Editing an antibody Fv against an XRE family transcriptional regulator

The target is an XRE family transcriptional regulator: MAEVRVKLLEVMAKKRIRYVRDLAKMTNLSPTVLYDLVNDKKRSIRLDTIARLCEALDCEIEELIEIKKDNKV

The starting Fv, with its heavy chain (HC) and light chain (LC) each numbered sequentially: VH: QVQLVQSGAEVKKPGASVKVSCKASGYTFTDSDIHWVRQAPGQGLEWIGEFYIKTGQINYNEKFKSKATMTVDTSTNTAYMELSSLRSEDTAVYYCASEDTERGREGFAYWGQGTLVTVSS VL: DIQMTQSPSSLSASVGDRVTITCSASSSVNYVYWYQQKPGKAPKLLIYDTSKLQSGVPSRFSGSGSGTDYTFTISSLQPEDIATYYCQQLKEYPLTFGQGTKVEIK

Modelled complex:
């Protein structure tokens, strides 16, 4: 069973963005939405939110989103 | 030198509204934030909200969301806060403040002189 | 909401004394900011990022701490340091101040 992890805090740390509220101001995204992403409270994310985050963080989608697949024989 | 100059003291009756101004100079207003902070007589500091001017994002303390309305006028480098439906417990000094965003430094480095709003019947 | 709790609420000390004020956060914050407010005046930022002095602030002021527990120190209290001191967190909305510590001279 594959799992999806959003690495938002890790990417923010690499890019020296101190707080989620700073990212919210930069992107004009809701602070609540971003906190929910950081705390793994959401099982979905809009594609345009992904695009805005990748643009603001200057990163590729695979740096932001990790898919861990089950190992099968 | 950065300056935040606020409008003068106001005396209002319960139920009225008041609009406090905060004129900024000495830095790039449109790349900055403006915070509003209140201090009731003999009390501590309470954060009301933040207007991040570059993107237009406004973040209110939920306690003040139905009381305060923050706006800006970038043509005059002036921030405003309007307090509605005034009550006696709204009597306080109201400050505007800003961070040193040009140096990327957090903390309220710049403060207006404060505006006393007195609500009395 | 992150509550910031200062201790003590007030203190009285002699000129030259070392003064220490604590600020405890209800959950972990990354940095704390310290302000001085003299009667009738706006607050003045003294310490940013927990331990860094704002420009023009005398070196007798210092700060330290991490996580939930932070301290502010005046190494040798001067008469002009009579004021109320506030800590603040900037990690999460709503931004919150401690309740203040009033410092007086004996």
């Amino acid at each position: 069973m594959a799992e999806v992890r959003v690495k938002l805090l890790e990417v923010m740390a690499k890019k020296r963005i101190r707080y989620v509220r700073d990212l919210a101001k930069m992107t004009n995204l809701s602070p609540t939405v971003l906190y929910d992403l950081v705390n793994d409270k959401k099982r979905s994310i809009r594609l345009d939110t992904i695009a805005r985050l990748c643009e603001a963080l200057d990163c590729e989608i695979e740096e932001l989103i990790e898919i861990k697949k089950d190992n099968k024989v | 030198q950065v300056q935040l100059v606020q409008s003068g003291a106001e005396v209002k009756k319960p139920g009225a509204s008041v609009k406090v101004s905060c004129k900024a100079s000495g830095y790039t207003f449109t790349d900055s934030d403006i915070h509003w902070v209140r201090q009731a007589p003999g009390q501590g500091l309470e954060w009301i909200g933040e207007f991040y001017i570059k993107t237009g994002q406004i973040n209110y303390n939920e306690k003040f969301k139905s009381k305060a309305t923050m706006t800006v006028d970038t043509s005059t480098n002036t921030a405003y806060m309007e307090l509605s439906s005034l009550r006696s417990e709204d009597t306080a000094v109201y400050y505007c403040a800003s961070e040193d965003t040009e140096r990327g430094r957090e903390g309220f480095a710049y403060w207006g002189q404060g505006t006393l709003v007195t609500v009395s019947s | 909401d992150i509550q910031m709790t200062q201790s003590p609420s007030s203190l009285s000390a002699s000129v030259g004394d070392r003064v220490t004020i604590t600020c405890s956060a209800s959950s972990s914050v990354n940095y704390v900011y310290w302000y001085q407010q003299k009667p009738g005046k706006a607050p003045k930022l003294l310490i940013y990022d927990t331990s860094k002095l704002q420009s023009g602030v005398p070196s007798r002021f210092s700060g330290s701490g991490s996580g939930t527990d932070y301290t502010f120190t005046i190494s040798s209290l001067q008469p002009e340091d009579i004021a109320t001191y506030y800590c603040q967190q900037l990690k999460e909305y709503p931004l919150t101040f401690g309740q203040g510590t009033k410092v007086e001279i004996k």

Every structure and binding outcome here comes from prediction rather than measurement.

With HC E50G, LC L90I and LC Y93R in place, predicted binding is weaker than for the baseline, which is the starting design. In the baseline, HC E50 forms a salt bridge with target K25, the LC L90 backbone hydrogen-bonds to target R21, and LC Y93 rests on target R21 and P31. Glycine removes the salt bridge's acid, and arginine brings positive charge toward R21. Either could hurt, but the mutant cannot be placed reliably, and its edits are dropped.

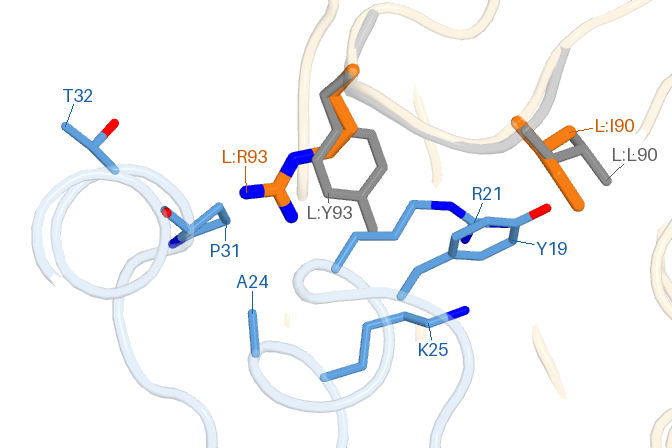
LC Y93R and L90I overlaid on the baseline pose near target Y19, R21 and P31, with old side chains gray, new ones orange and target residues blue. Throughout, dashed lines are the polar contacts of just the one model drawn; the text goes by what most predictions agree on, which may be fewer bonds.

For the HC E106H, LC N30Q mutant, binding probably improves greatly. HC E106, in CDR-H3, pairs with target R18 and R21 but sits close to target D22, another acid. Histidine lies against R18, Y19 and D22 and hydrogen-bonds to D22, plausibly turning a repulsion into an attraction. Elsewhere, HC E50 and E99 gain salt bridges to R21 and HC D33 gains one to target K25, while E50 loses its packing on K25 and HC T55 its hydrogen bond to that residue's backbone. LC Q30 only grazes target R18 and Y19, whereas N30 packed on Y19. Histidine seems the likelier contributor, though it is not tested alone. Both edits enter the baseline.

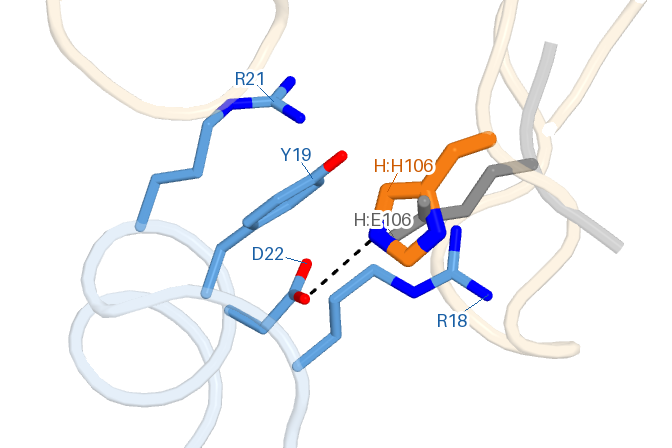
HC E106H with target R18, Y19, R21 and D22.

In the mutant carrying HC Q57L, HC H106N and LC Y93L, predicted recognition of the target is far poorer. HC Q57, in CDR-H2, hydrogen-bonds to target N28 and the A24 backbone, which a leucine side chain cannot do. The other edits remove the rings that cover target R18, Y19 and D22 (HC H106) and R21 and P31 (LC Y93). No dependable structure shows which loss matters, and the baseline stands.

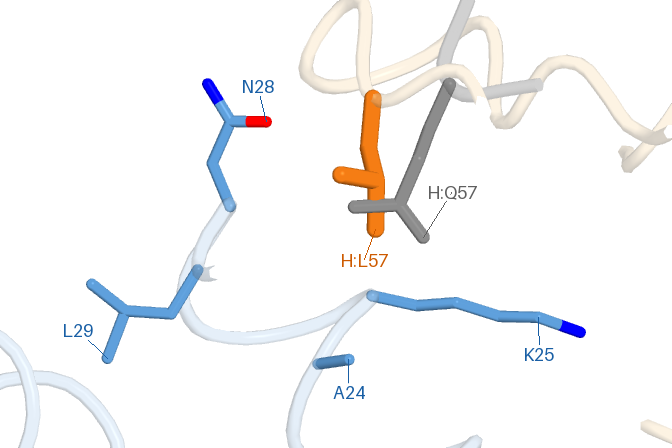
HC Q57L with target A24, K25, N28 and L29.

With HC Y52E and LC Q30E in place, modelled binding is much weaker than for the baseline. HC Y52 packs against target K25, while LC Q30 sits at the fringe of target R18 and Y19. An acid near lysine looks attractive, but K25 already pairs with HC D33 and E50, so another may crowd the negative charges while giving up a useful ring. The mutant's placement is too uncertain to check this, and neither edit is kept.

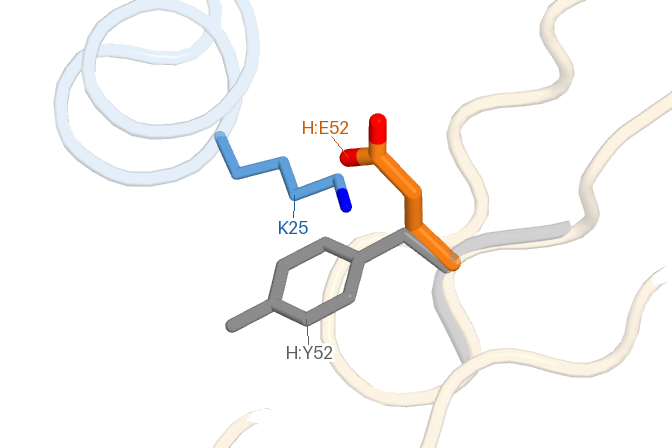
HC Y52E overlaid on the baseline pose beside target K25.

For the HC Y52E, LC D49L, LC Y93F mutant, binding probably deteriorates sharply. Besides losing the ring against target K25, it loses the acid in CDR-L2 that pairs with target R18. Phenylalanine at LC 93 preserves the ring that meets target R21 and P31 and is the mildest edit, but with no trustworthy complex it cannot be judged separately. All are discarded.

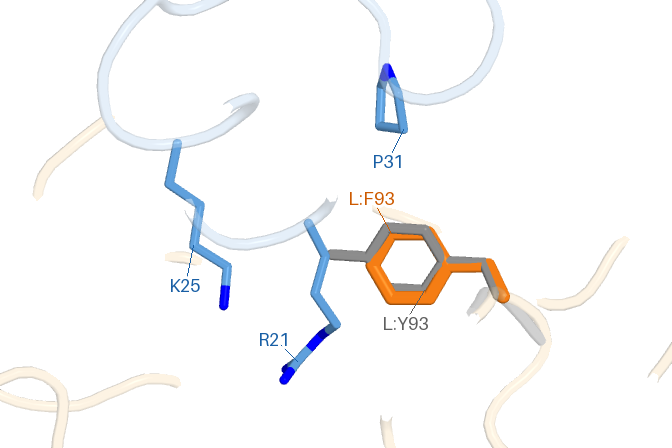
LC Y93F overlaid on the baseline pose near target R21, K25 and P31.

In the LC Y31Q, D49Y, K91Y mutant, recognition is predicted to be much poorer. In the baseline, LC Y31 lies against target R18, LC D49 balances its charge, and LC K91 packs on target Y19. Stripping both a ring and an acid from one arginine is a plausible cause, although the new contacts remain unresolved. The baseline is unchanged.

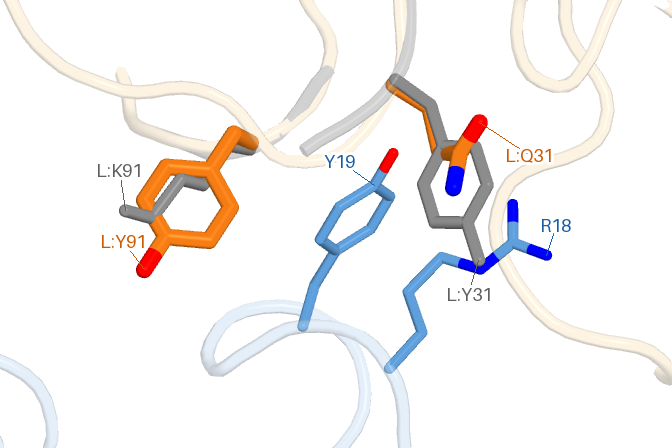
LC K91Y and Y31Q overlaid on the baseline pose near target R18 and Y19.

With HC N59F and LC L90Y in place, computed binding is far weaker than for the baseline. HC N59 only brushes target P31, and LC L90, in CDR-L3, now packs against target Y19. Both edits introduce bulky rings, for which there may be no room. The mutant has no well-defined binding mode, and it is set aside.

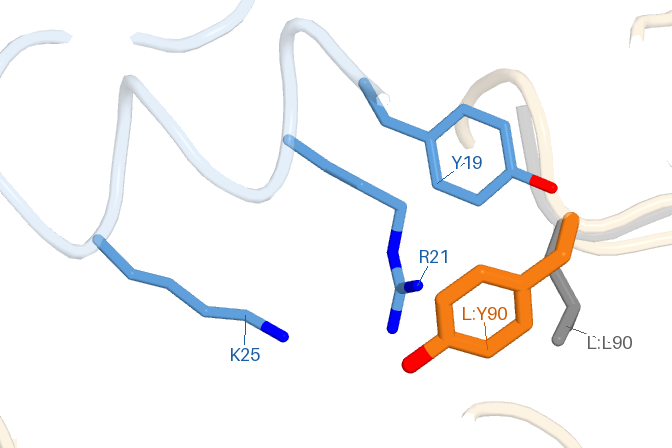
LC L90Y overlaid on the baseline pose near target Y19, R21 and K25.

For the HC E99N, LC Q30V mutant, binding probably deteriorates a great deal. HC E99, in CDR-H3, forms a salt bridge with target R21 that neutral asparagine cannot reproduce. Because LC Q30 has so little contact with the target, the lost charge is the more natural suspect, but there is no reliable geometry to confirm it. Neither edit goes forward.

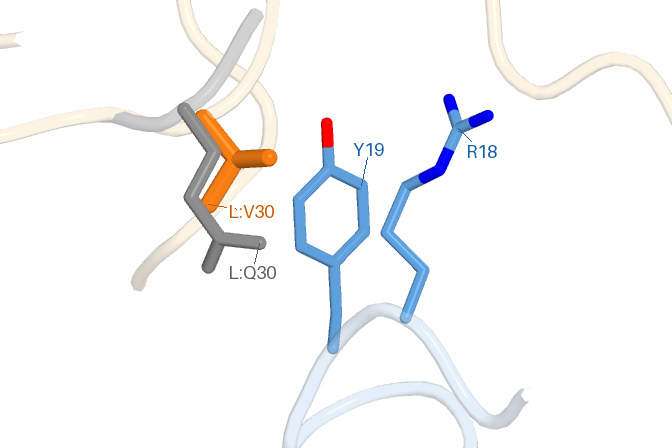
LC Q30V overlaid on the baseline pose near target R18 and Y19.

In the HC E50W, H106E mutant, predicted recognition is far poorer. HC E50 bridges target R21 and K25, and tryptophan replaces that charge with a large neutral ring. Glutamate at HC 106 presumably brings back the repulsion with target D22. The complex is left unresolved, and the baseline holds.

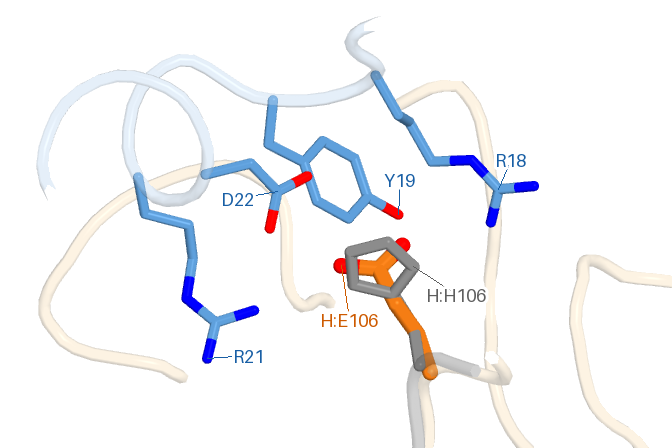
HC H106E overlaid on the baseline pose near target R18, Y19, R21 and D22.

With HC S32Y and LC Q30R in place, binding is expected to be much weaker than for the baseline. HC S32 has no consistent contact with the target and LC Q30 very little, so lost contacts do not explain the result. Arginine might be repelled by target R18, or tyrosine might disturb CDR-H1, but the prediction settles on no clear arrangement. Both edits are dropped.

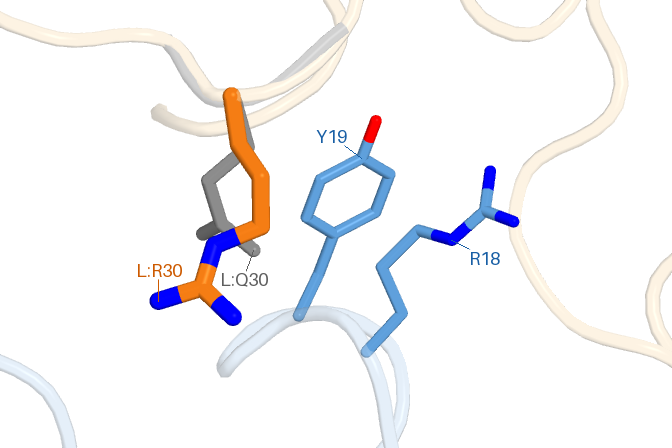
LC Q30R overlaid on the baseline pose near target R18 and Y19.

For the HC E102A, HC H106N, LC Q30R mutant, binding probably deteriorates severely. HC E102 makes no lasting target contact, though its removal, along with the added arginine, makes the binder more positive against a basic surface. Asparagine at HC 106 can hydrogen-bond but lacks the ring that lies on target R18, Y19 and D22. The mutant's position is uncertain, and nothing is carried forward.

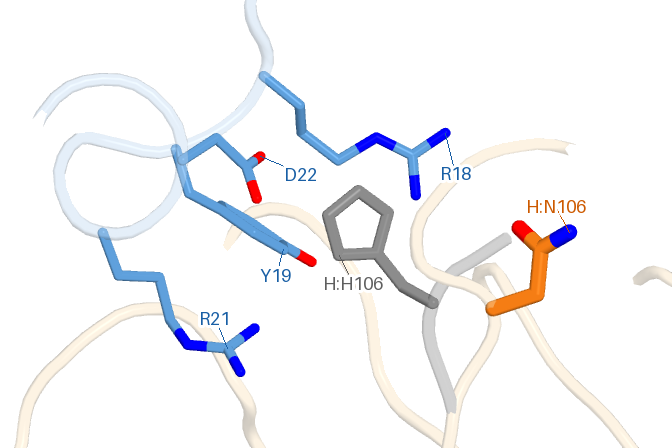
HC H106N overlaid on the baseline pose near target R18, Y19, R21 and D22.

In the HC D33T, LC K91Y mutant, modelled recognition is much poorer. Here the Fv docks differently. HC D33 pairs with target K25, whereas T33 merely skims target Y35, and LC 91 moves from target Y19 to K25. This suggests that one or both original residues help set the orientation, so the baseline keeps them.

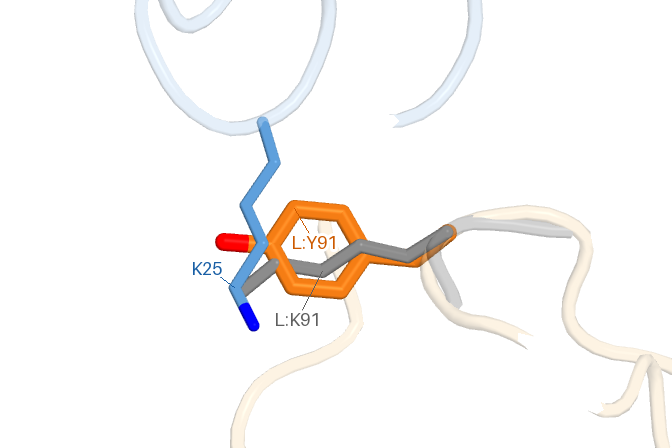
LC K91Y near target K25, with the baseline binder overlaid on the mutant's pose.

With HC H106D and LC Q30N in place, predicted binding is weaker than for the baseline. Aspartate forms a salt bridge with target R18, but sits near the like charge of D22, where histidine made a hydrogen bond. LC N30 only grazes target Y19. HC E50 and E99 lose their bridges to target R21, although E50 regains its packing on K25 and HC T55 gains contacts with K25 and M26. The pattern recalls the starting design and supports the inference that an acid suits HC 106 poorly. The edits are not kept.

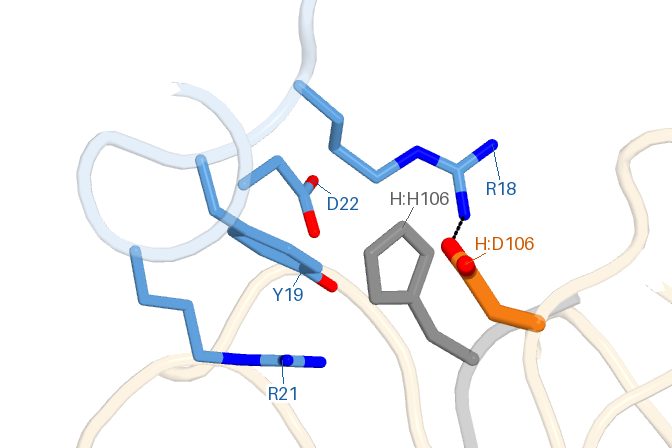
HC H106D with target R18, Y19, R21 and D22.

For the LC D49Y, L90F mutant, binding probably deteriorates steeply. Again the acid paired with target R18 is removed, and again a ring replaces the leucine against target Y19. Both kinds of edit have accompanied large losses before, but without a credible complex their effects cannot be separated. The baseline remains.

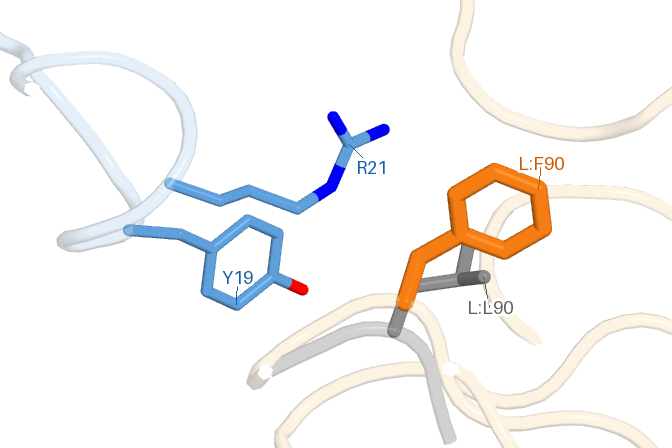
LC L90F with target Y19 and R21.

In the LC Y33F, L90I mutant, recognition is predicted to be poorer. LC Y33 hydrogen-bonds to target R18 and Y19, while phenylalanine, lacking the hydroxyl, makes only marginal contact with them. HC H106 also loses its packing on R18. Isoleucine at LC 90 still meets Y19, so the missing hydroxyl is the more likely cause. Both edits are discarded.

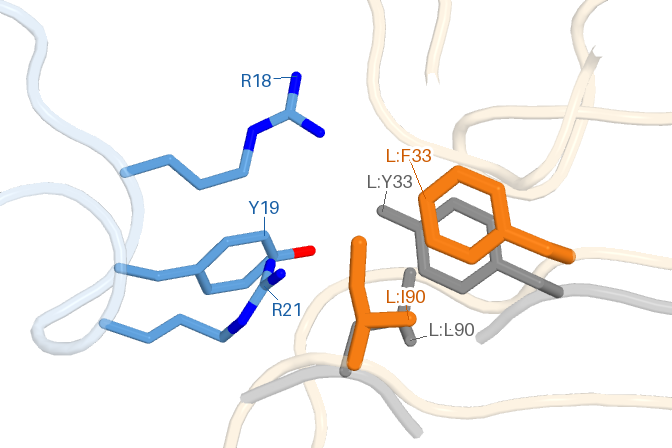
LC L90I and Y33F with target R18, Y19 and R21.

With HC D31S, HC Q57Y and LC Y31F in place, predicted binding is stronger than for the baseline. Tyrosine at HC 57 trades glutamine's hydrogen bonds for broad packing across target A24, K25, N28 and P31. HC E50 packs on K25 again, and HC T55 bonds to the K25 backbone and packs on target M26. LC F31 lies against target R18 just as tyrosine did, and HC 31 has no regular contact before or after. The ring at HC 57 is the likeliest source of the gain, though it is not isolated. All three edits join the baseline.

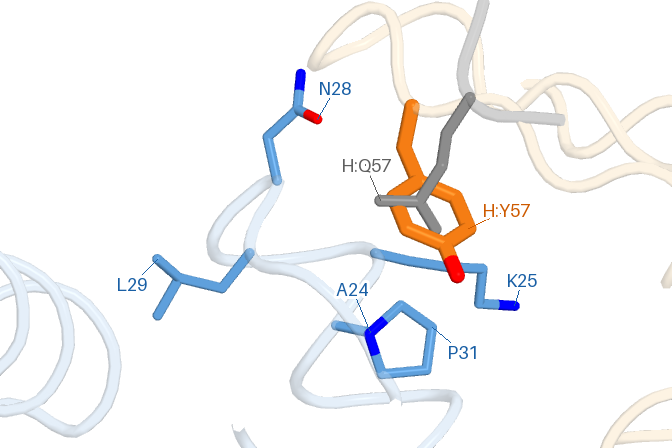
HC Q57Y with target A24, K25, N28, L29 and P31.

For the HC Y52E, T55N mutant, binding probably deteriorates heavily. In the baseline, HC T55 hydrogen-bonds to the target K25 backbone, packs on M26 and reaches N28 through its own backbone. Asparagine lacks threonine's methyl group and may fit less well, but Y52E, which removes the ring against K25, has accompanied a large loss every time. No convincing complex emerges, and neither edit is kept.

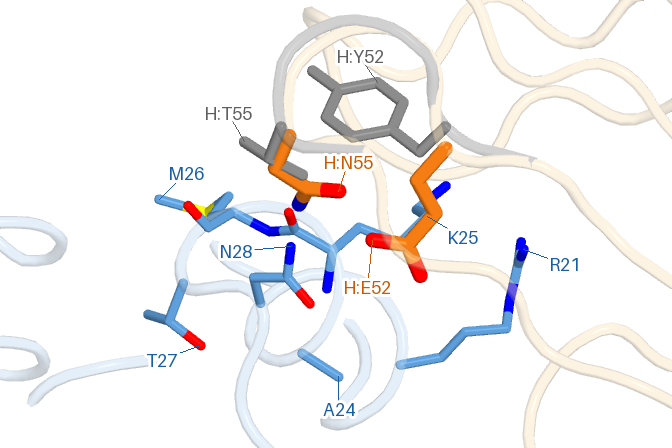
HC T55N and Y52E overlaid on the baseline pose near target K25, M26 and N28.

The best design carries HC D31S, Q57Y and E106H with LC N30Q and Y31F. It is predicted to bind far better than the start, with moderate confidence in its modelled interface.

Its sequence is: VH: QVQLVQSGAEVKKPGASVKVSCKASGYTFTSSDIHWVRQAPGQGLEWIGEFYIKTGYINYNEKFKSKATMTVDTSTNTAYMELSSLRSEDTAVYYCASEDTERGRHGFAYWGQGTLVTVSS VL: DIQMTQSPSSLSASVGDRVTITCSASSSVQFVYWYQQKPGKAPKLLIYDTSKLQSGVPSRFSGSGSGTDYTFTISSLQPEDIATYYCQQLKEYPLTFGQGTKVEIK

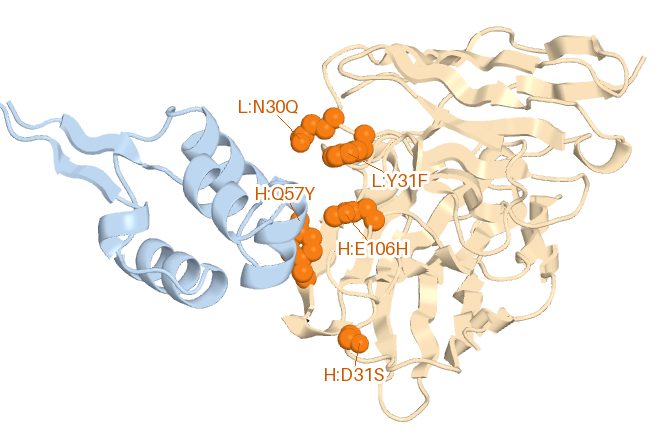
The whole final complex, with the target pale blue, the binder pale orange and side chains that differ from the start as orange spheres.

The predictions favor a binder that meets the target's basic residues with both acids and rings. Target R21 and K25 pair with HC E50 and E99, with HC D33 also on K25, while HC Y52 packs on K25 and LC Y93 and L95 on R21. Target R18 takes an acid at LC 49, an aromatic ring at LC 31 and a tyrosine hydroxyl at LC 33. Histidine is favored at HC 106, beside target D22, and tyrosine at HC 57, over A24, K25, N28 and P31, with HC T55 holding the neighboring backbone. LC L90 and K91 cover target Y19.

The predictions disfavor an acid at HC 106 or HC 52, removal of the acids that form salt bridges with R18, R21 and K25 in the best design, loss of the LC Y33 hydroxyl, rings at LC 90 or 91, and arginine at LC 30. Since every mutant combines edits, these preferences are inferences from the combinations tried.